The target is an RNA polymerase sigma subunit from Actinomycetes, or possibly one domain of it. Sigma subunits guide bacterial RNA polymerase to promoters.

Target sequence: MADDQHDAFDRIYRHHHDAVRRFLGRRLAAAEVDDATAEVFVVAWRRHDELPAAHRVLPWLYGVARLVLANEFRRARRADQLAHRVGTLADAPPPDTPAAVVDRLTVAQAFDTLPERDQEVLRLVAWEQLTTAEVAVALGCARTTAAMRISRAGKRLARALDRPATTPIEQGVH

The site is mostly helical, with a hydrophobic surface formed by target Leu105, Val107, Phe111, Leu122 and Trp127 and charged side chains around it.

The starting design is a 73-residue minibinder: MSLVKEVFKLIDEADILQELGVVRIGGKFVLPGKSKEELKKMKEEKLENSKINGRVSEESIERVFEVLEKLVD

Backbone model:
Amino acid sequence: MADDQHDAFDRIYRHHHDAVRRFLGRRLAAAEVDDATAEVFVVAWRRHDELPAAHRVLPWLYGVARLVLANEFRRARRADQLAHRVGTLADAPPPDTPAAVVDRLTVAQAFDTLPERDQEVLRLVAWEQLTTAEVAVALGCARTTAAMRISRAGKRLARALDRPATTPIEQGVH
Amino acid sequence: MSLVKEVFKLIDEADILQELGVVRIGGKFVLPGKSKEELKKMKEEKLENSKINGRVSEESIERVFEVLEKLVD
Repeated sequence: MADDQHDAFDRIYRHHHDAVRRFLGRRLAAAEVDDATAEVFVVAWRRHDELPAAHRVLPWLYGVARLVLANEFRRARRADQLAHRVGTLADAPPPDTPAAVVDRLTVAQAFDTLPERDQEVLRLVAWEQLTTAEVAVALGCARTTAAMRISRAGKRLARALDRPATTPIEQGVH
Repeated sequence: MSLVKEVFKLIDEADILQELGVVRIGGKFVLPGKSKEELKKMKEEKLENSKINGRVSEESIERVFEVLEKLVD
């Protein structure tokens, strides 16, 4: 009945709104988060007949959020230039720099050298703490494909961490 | 979990360092324009938000602010 579908969607919204908002807040400027969150749930409402089983709803919503993000990133890239991380840009740190600062900035620089697709799958694992099966739902791909992408991205990250700090421009980022 | 989750602790901490304005001046990493009182307030805000948002653990916030205190006399 129509009231049952409305009640079921209201439960999904209440249960998952904060997780979706945090997902978008990790990836968008604060000013854009609320509109993007609303757009995710508008899309979910329009496709509510296609919602998966309850335990897969959140990774499915992350898949919708990824599409909303793609539109936001495309718009942002046309409006803004790519910003570089501050810190260990190609130069060795001074000897008296705290090791903790060097380690963190070096690791972040290495991560930034990865292709965006690799960064995305690593974020899903680390930030959203998705299993391989949940990543597959979020990416809209087979579980074996998700496993392969996670493994590849992890290996590329490990290789980037083993290299001395250099400018990523020489490789043609992206 | 894997190396990825452990590495992301460092990535997340680096993002906080950069958000708060750690920059390189004269071959040193510094935190210009911040006082110890401002750091204390910022730390309290990050700890409260960690309880709500869950992205960065309280342990990571403590480690970052230990580092930042070394950059501010």

Its first helix lies along that surface, and each candidate modifies the working design, meaning the best so far. All structures and changes in binding described here are computed predictions, and none has been checked by measurement.

In the presence of Met1Val + Gln18Met + Gly27Trp, predicted binding appears essentially unaffected. Binder Met18 keeps glutamine's contacts with target Arg85 and Leu105 and adds Leu82, but binder Asp15 loses its salt bridge to Arg85. Valine and tryptophan only graze the target. Gains and losses may cancel, and the starting design stays.

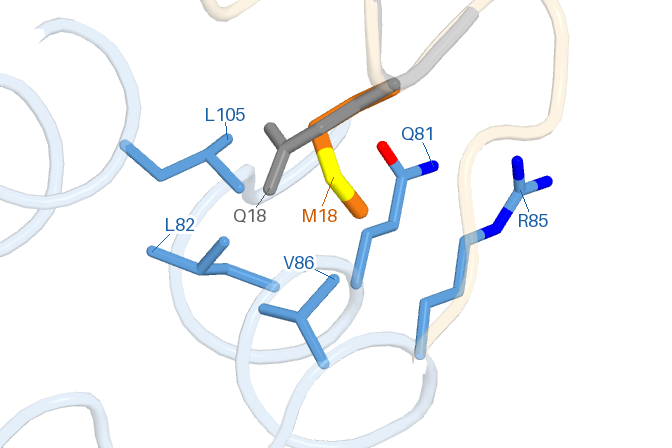
Gln18Met, with the old side chain gray, the new one orange, and target residues including Leu82, Arg85 and Leu105 blue. Only one of the repeated predictions is pictured each time, with dashes for its possible hydrogen bonds; a bond that most other predictions lack is treated as absent in the text.

Ile11Ser + Leu71Phe is expected to weaken the complex greatly. Binder Ile11 rests against target Val107 and Phe111, and Leu71 against target Pro98. The candidate cannot be placed reliably, but a small, polar serine plausibly covers hydrophobic surface poorly.

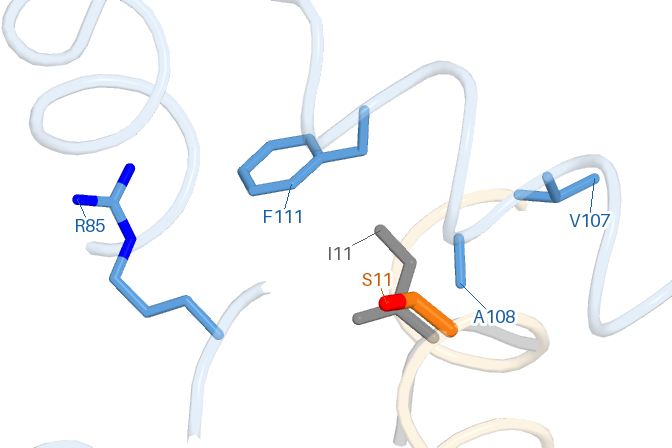
Ile11Ser beside target Val107, Ala108 and Phe111.

As a result of Arg24Ile + Arg55Lys, much predicted affinity is lost. Binder Arg24 hydrogen-bonds to the backbone of target Ala92, which an isoleucine side chain cannot do, while Arg55 leans on target Arg26 and Trp127. Without a trustworthy new structure, the cause stays open.

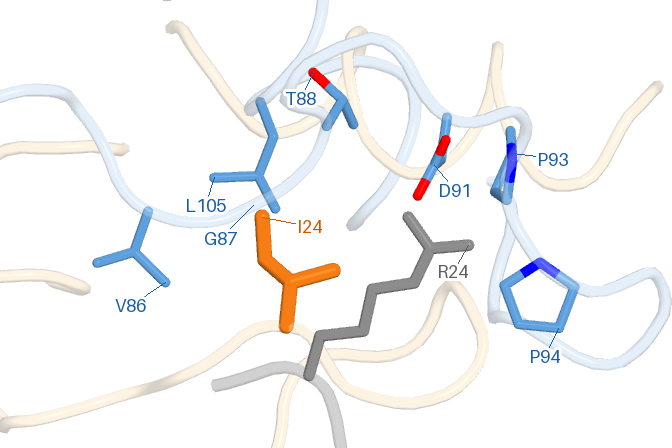
Arg24Ile laid onto the earlier pose, near target Asp91, Pro93 and Pro94.

With Gln18Arg + Phe29Tyr + Arg55Lys, modelled binding appears enhanced, and this becomes the working design. The binder shifts, and its Arg18 forms a salt bridge with target Asp112 while Tyr29, on the second strand, hydrogen-bonds to target Asp103. Both still touch target Leu105, and binder Lys55 bonds to the backbone of target Gly25. Adding polar partners while keeping hydrophobic cover probably helps, though no single substitution can be credited.

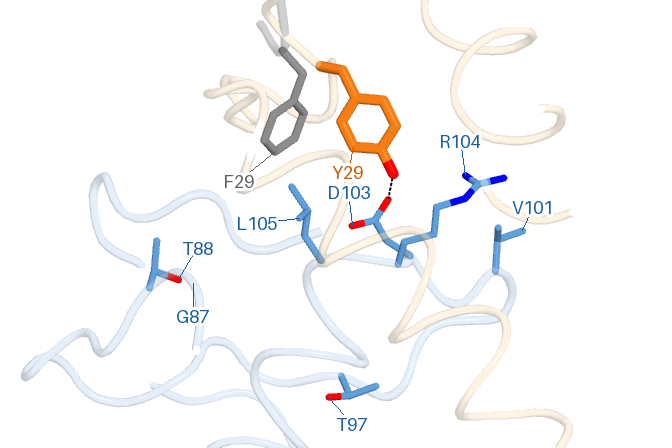
Phe29Tyr among target Thr97, Val101, Asp103 and Leu105.

Val7Leu + Phe8Leu is expected to leave the complex far weaker. Binder Phe8 nestles among target Phe111, Leu122, Arg123, Ala126 and Trp127, and leucine no longer reaches Arg123 or Trp127. Binder Leu7 adds target Val107, but losing the broad aromatic ring may matter more.

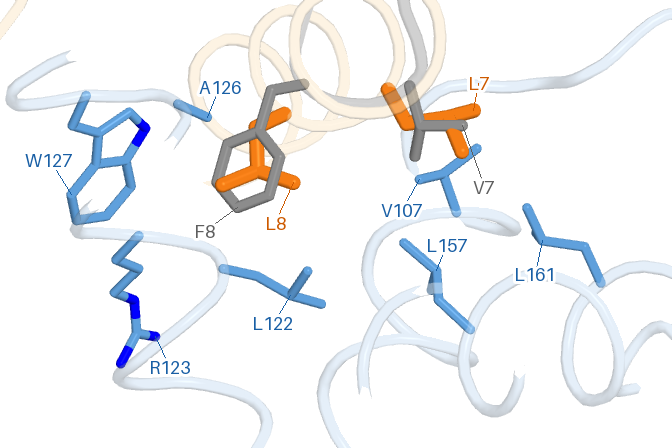
Phe8Leu and Val7Leu with target Val107, Leu122, Trp127 and Leu157.

As a result of Leu3Ala + Leu17Gly + Lys28Arg, computed affinity falls sharply. Of the replaced residues, only Leu17 steadily touches the target, at Arg104 and Leu105. Glycine would remove that packing and could loosen the helix, although no dependable pose emerges to show it.

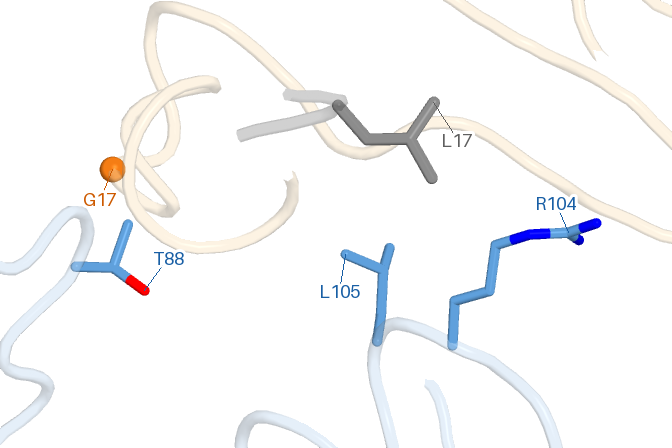
Leu17Gly laid onto the earlier pose, beside target Arg104 and Leu105.

In the presence of Lys5Val + Phe8Trp + Leu10Met, predicted binding appears greatly diminished. The new arrangement is uncertain. Tryptophan may be too large for the space binder Phe8 occupies, or methionine may disturb the fit of Leu10 against target Arg104 and Val107.

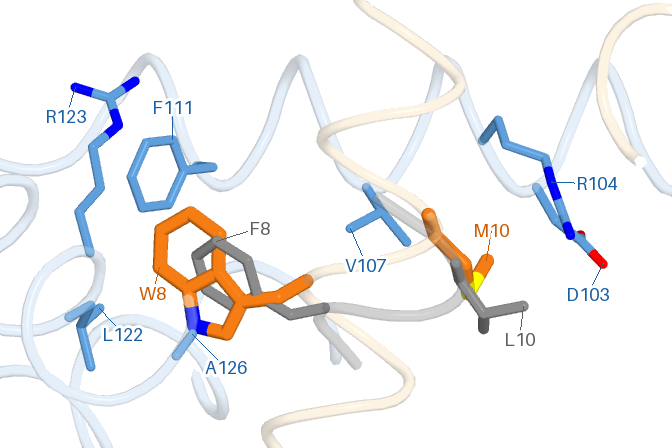
Phe8Trp and Leu10Met near target Arg104, Val107, Phe111 and Leu122.

Phe8Glu + Asp12Tyr + Gly26Asp is expected to weaken the complex severely. No convincing placement results, but the substitutions put a charge where the binder meets a largely hydrophobic pocket and replace Asp12, which hydrogen-bonds to target Trp127. Either could be costly.

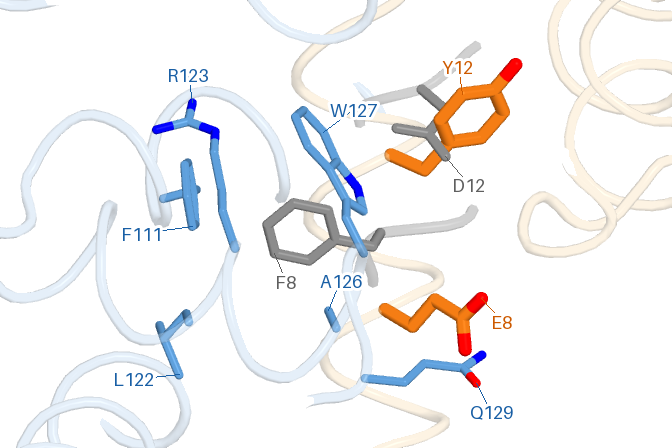
Phe8Glu and Asp12Tyr near target Phe111, Arg123 and Trp127.

As a result of Arg18Lys + Gly27His, predicted affinity is lost. Lysine still touches target Leu105 but misses Asp112, suggesting that arginine's reach and shape matter alongside its charge. The binder shifts, gaining a salt bridge from its Lys28 to target Asp96, while its Arg24 and Tyr29 let go of target Asp103.

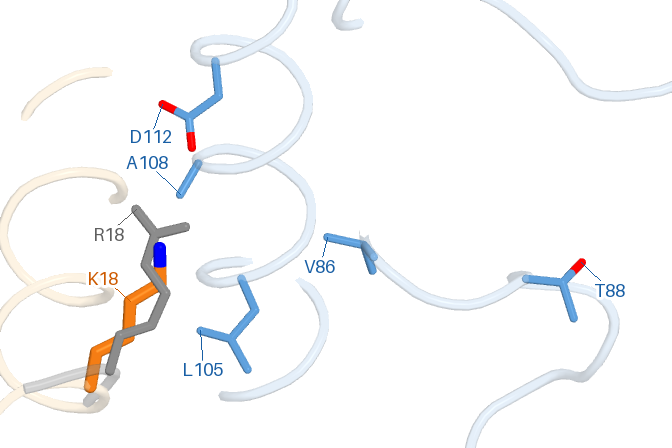
Arg18Lys with target Leu105, Ala108 and Asp112.

With Leu3Met + Phe8Met + Tyr29His, modelled binding appears much diminished. Binder Met8 meets the same neighbors as phenylalanine, though perhaps less snugly. As the pose shifts, His29 lacks tyrosine's hydrogen bond to target Asp103, and binder Leu17 leaves target Leu105.

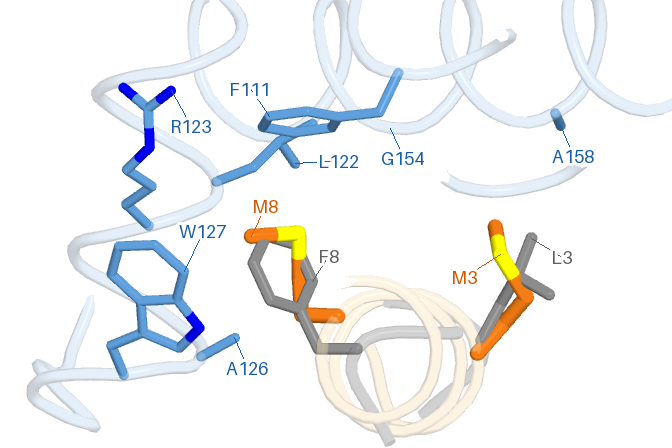
Phe8Met and Leu3Met with target Phe111, Trp127, Gly154 and Ala158.

Ala14Val + Arg18Lys is expected to weaken the complex greatly. Binder Ala14 sits against target Arg104 and Leu105, and the bulkier valine trades Leu105 for Ala108. The binder moves, its Leu17 loses its packing, and lysine again misses target Asp112. Crowding at position 14 may compound the missing salt bridge.

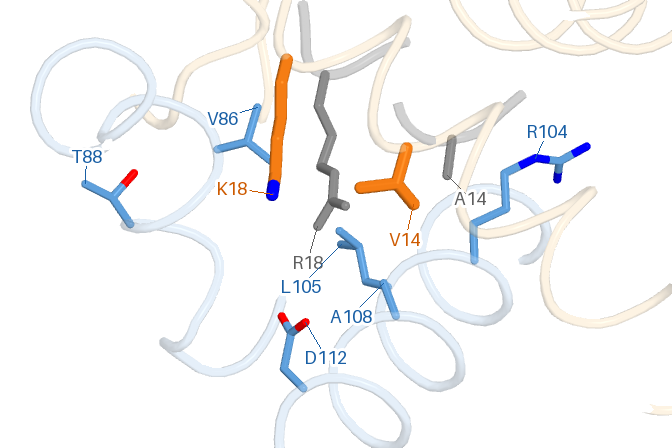
Ala14Val and Arg18Lys near target Arg104, Leu105, Ala108 and Asp112.

As a result of Phe8Tyr + Gly26Glu, computed affinity drops steeply. The contacts do not explain this: tyrosine keeps phenylalanine's neighbors and adds a hydrogen bond to target Arg123, while binder Glu26 has no lasting partner. A cost for burying the hydroxyl is one possibility.

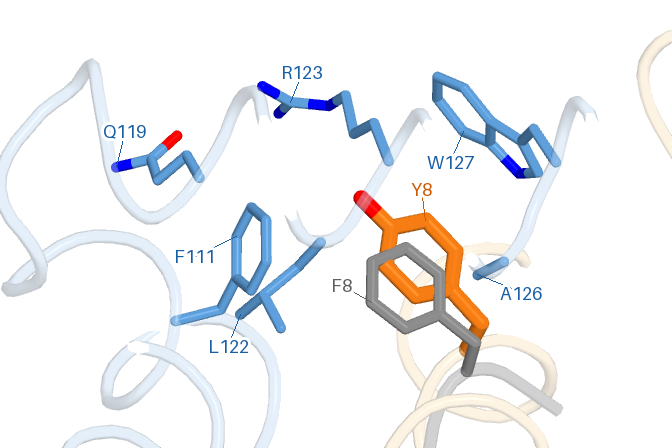
Phe8Tyr among target Phe111, Leu122, Arg123 and Trp127.

In the presence of Lys5Gln + Val56Ser, predicted binding appears enhanced, and both substitutions join the working design. Neither new side chain holds a contact with the target, and the old lysine only brushes target Val125. Binder Lys55 gains a hydrogen bond to the backbone of target Leu28, so the benefit may be indirect.

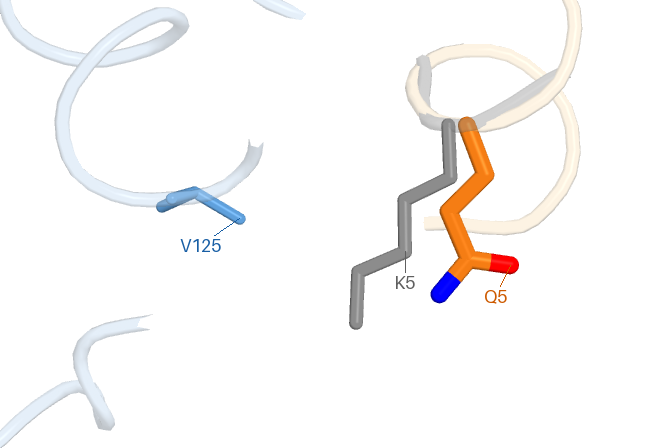
Lys5Gln near target Val125.

Leu10Ile + Ile11Met + Ala14Glu is expected to make the complex far weaker. Binder Glu14 bonds to the backbone of target Leu105, but the pose shifts. Binder positions 10 and 13 stop packing against target Arg104, and Asp12 loses its bond to target Trp127. The reshaped helix face seems to seat less well.

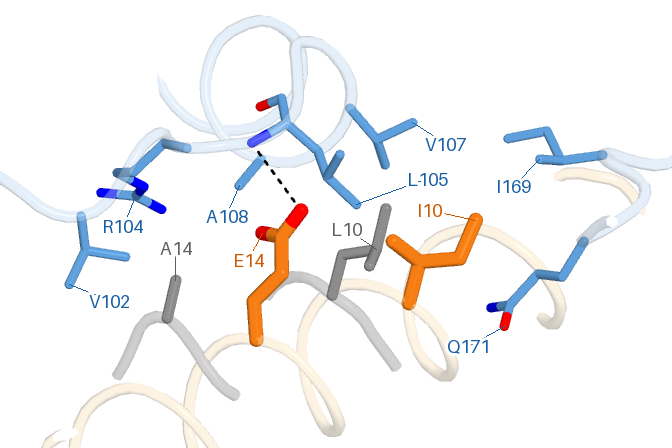
Ala14Glu and Leu10Ile near target Arg104, Leu105 and Val107.

As a result of Leu10Phe + Ala14Gly + Ile25Val, predicted affinity declines. Binder Phe10 retains leucine's partners, but Gly14 hardly reaches target Arg104 and Leu105, suggesting that alanine's methyl group is useful. The binder also shifts, breaking its Tyr29 bond to target Asp103 and bringing its Asp15 near the like-charged target Asp112.

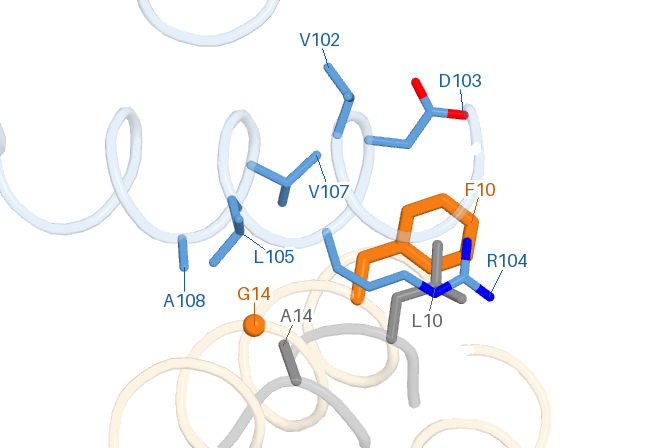
Leu10Phe and Ala14Gly with target Arg104, Leu105, Val107 and Ala108.

With Val4Asn + Phe8Leu + Glu13His, modelled binding appears greatly diminished. In the working design, Val4 contacts target Leu122, Phe8 fills its pocket, and Glu13 pairs with target Arg104. The candidate's pose is unresolved, but hydrophobic packing and that salt bridge probably both suffer.

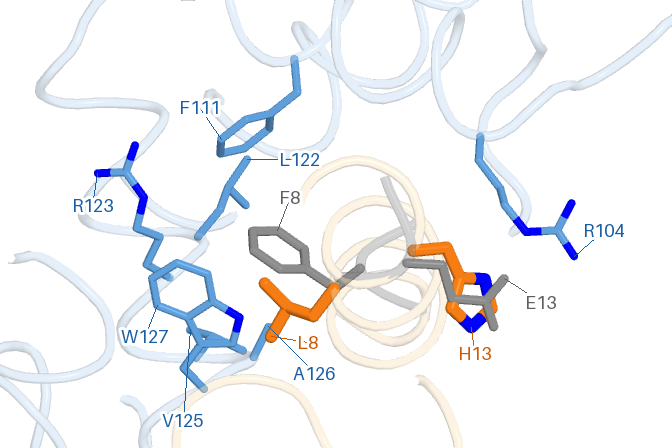
Phe8Leu and Glu13His laid onto the earlier pose, near target Arg104, Phe111 and Trp127.

Val7Ala + Val23Ile is expected to strengthen the complex, and the pair is carried forward. Alanine only skims target Leu157 and Leu161, where valine was packed, and binder Ile23 has no steady contact. Elsewhere, binder Ile11 picks up target Val107 and binder Asn53 meets target Val33, while the Lys55 bond to target Leu28 disappears. A smaller residue at position 7 may let the helix settle, but its effect is not isolated.

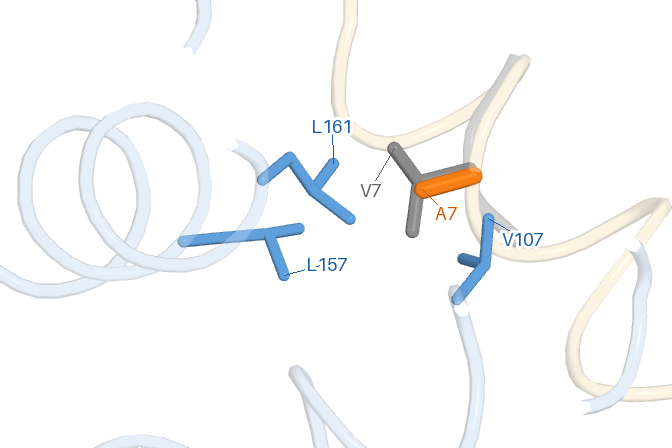
Val7Ala beside target Val107, Leu157 and Leu161.

As a result of Gly27Lys + Ile52Asp, much computed affinity is lost. The backbones of binder Gly27 and Ile52 hydrogen-bond to target Asp96 and Arg21, respectively. Lysine instead rests on target Pro94, and aspartate scarcely meets target Arg21 and Arg22 despite their opposite charge. Losing those backbone bonds, along with the bond from binder Tyr29 to target Arg104, may explain the drop.

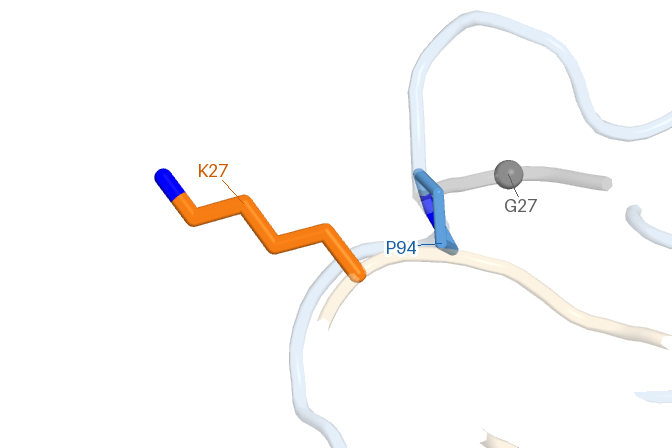
Gly27Lys beside target Pro94, with the old binder laid onto the new pose.

The best design overall carries Lys5Gln + Val7Ala + Gln18Arg + Val23Ile + Phe29Tyr + Arg55Lys + Val56Ser. It is predicted to bind far better than the start, with a confidently modelled interface.

Final sequence: MSLVQEAFKLIDEADILRELGVIRIGGKYVLPGKSKEELKKMKEEKLENSKINGKSSEESIERVFEVLEKLVD

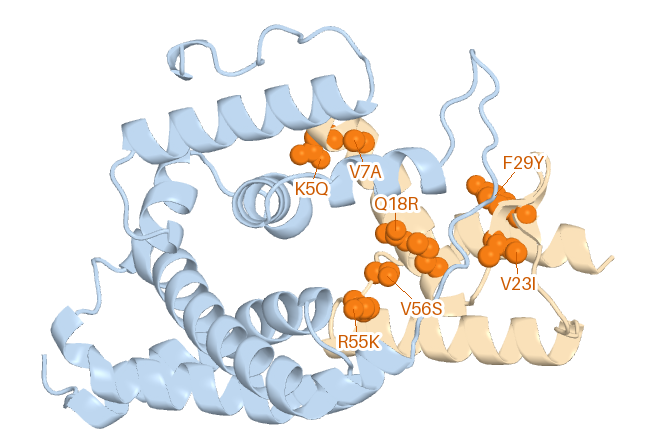
The final complex, with the target pale blue, the binder pale orange, and side chains that differ from the start as orange spheres.

The predictions favor a binder whose first helix presents a closely fitted hydrophobic face: Phe8 in the pocket around target Phe111 and Trp127, Leu10 and Ile11 over target Val107, and small Ala14 with Leu17 against target Arg104 and Leu105. Around that face they favor matched polar partners, with binder Asp12 at target Trp127, Glu13 at target Arg104, Arg18 at target Asp112, and Arg24 and Tyr29 at target Asp103. Alanine is enough at binder position 7.

They disfavor candidates that replace binder Phe8, even with another aromatic residue, resize Ala14, strip the hydrophobic side chains at positions 11 or 17, exchange Arg18 for lysine, or disturb the backbone bonds at positions 27 and 52. Because every candidate combines substitutions, each of these preferences remains an inference.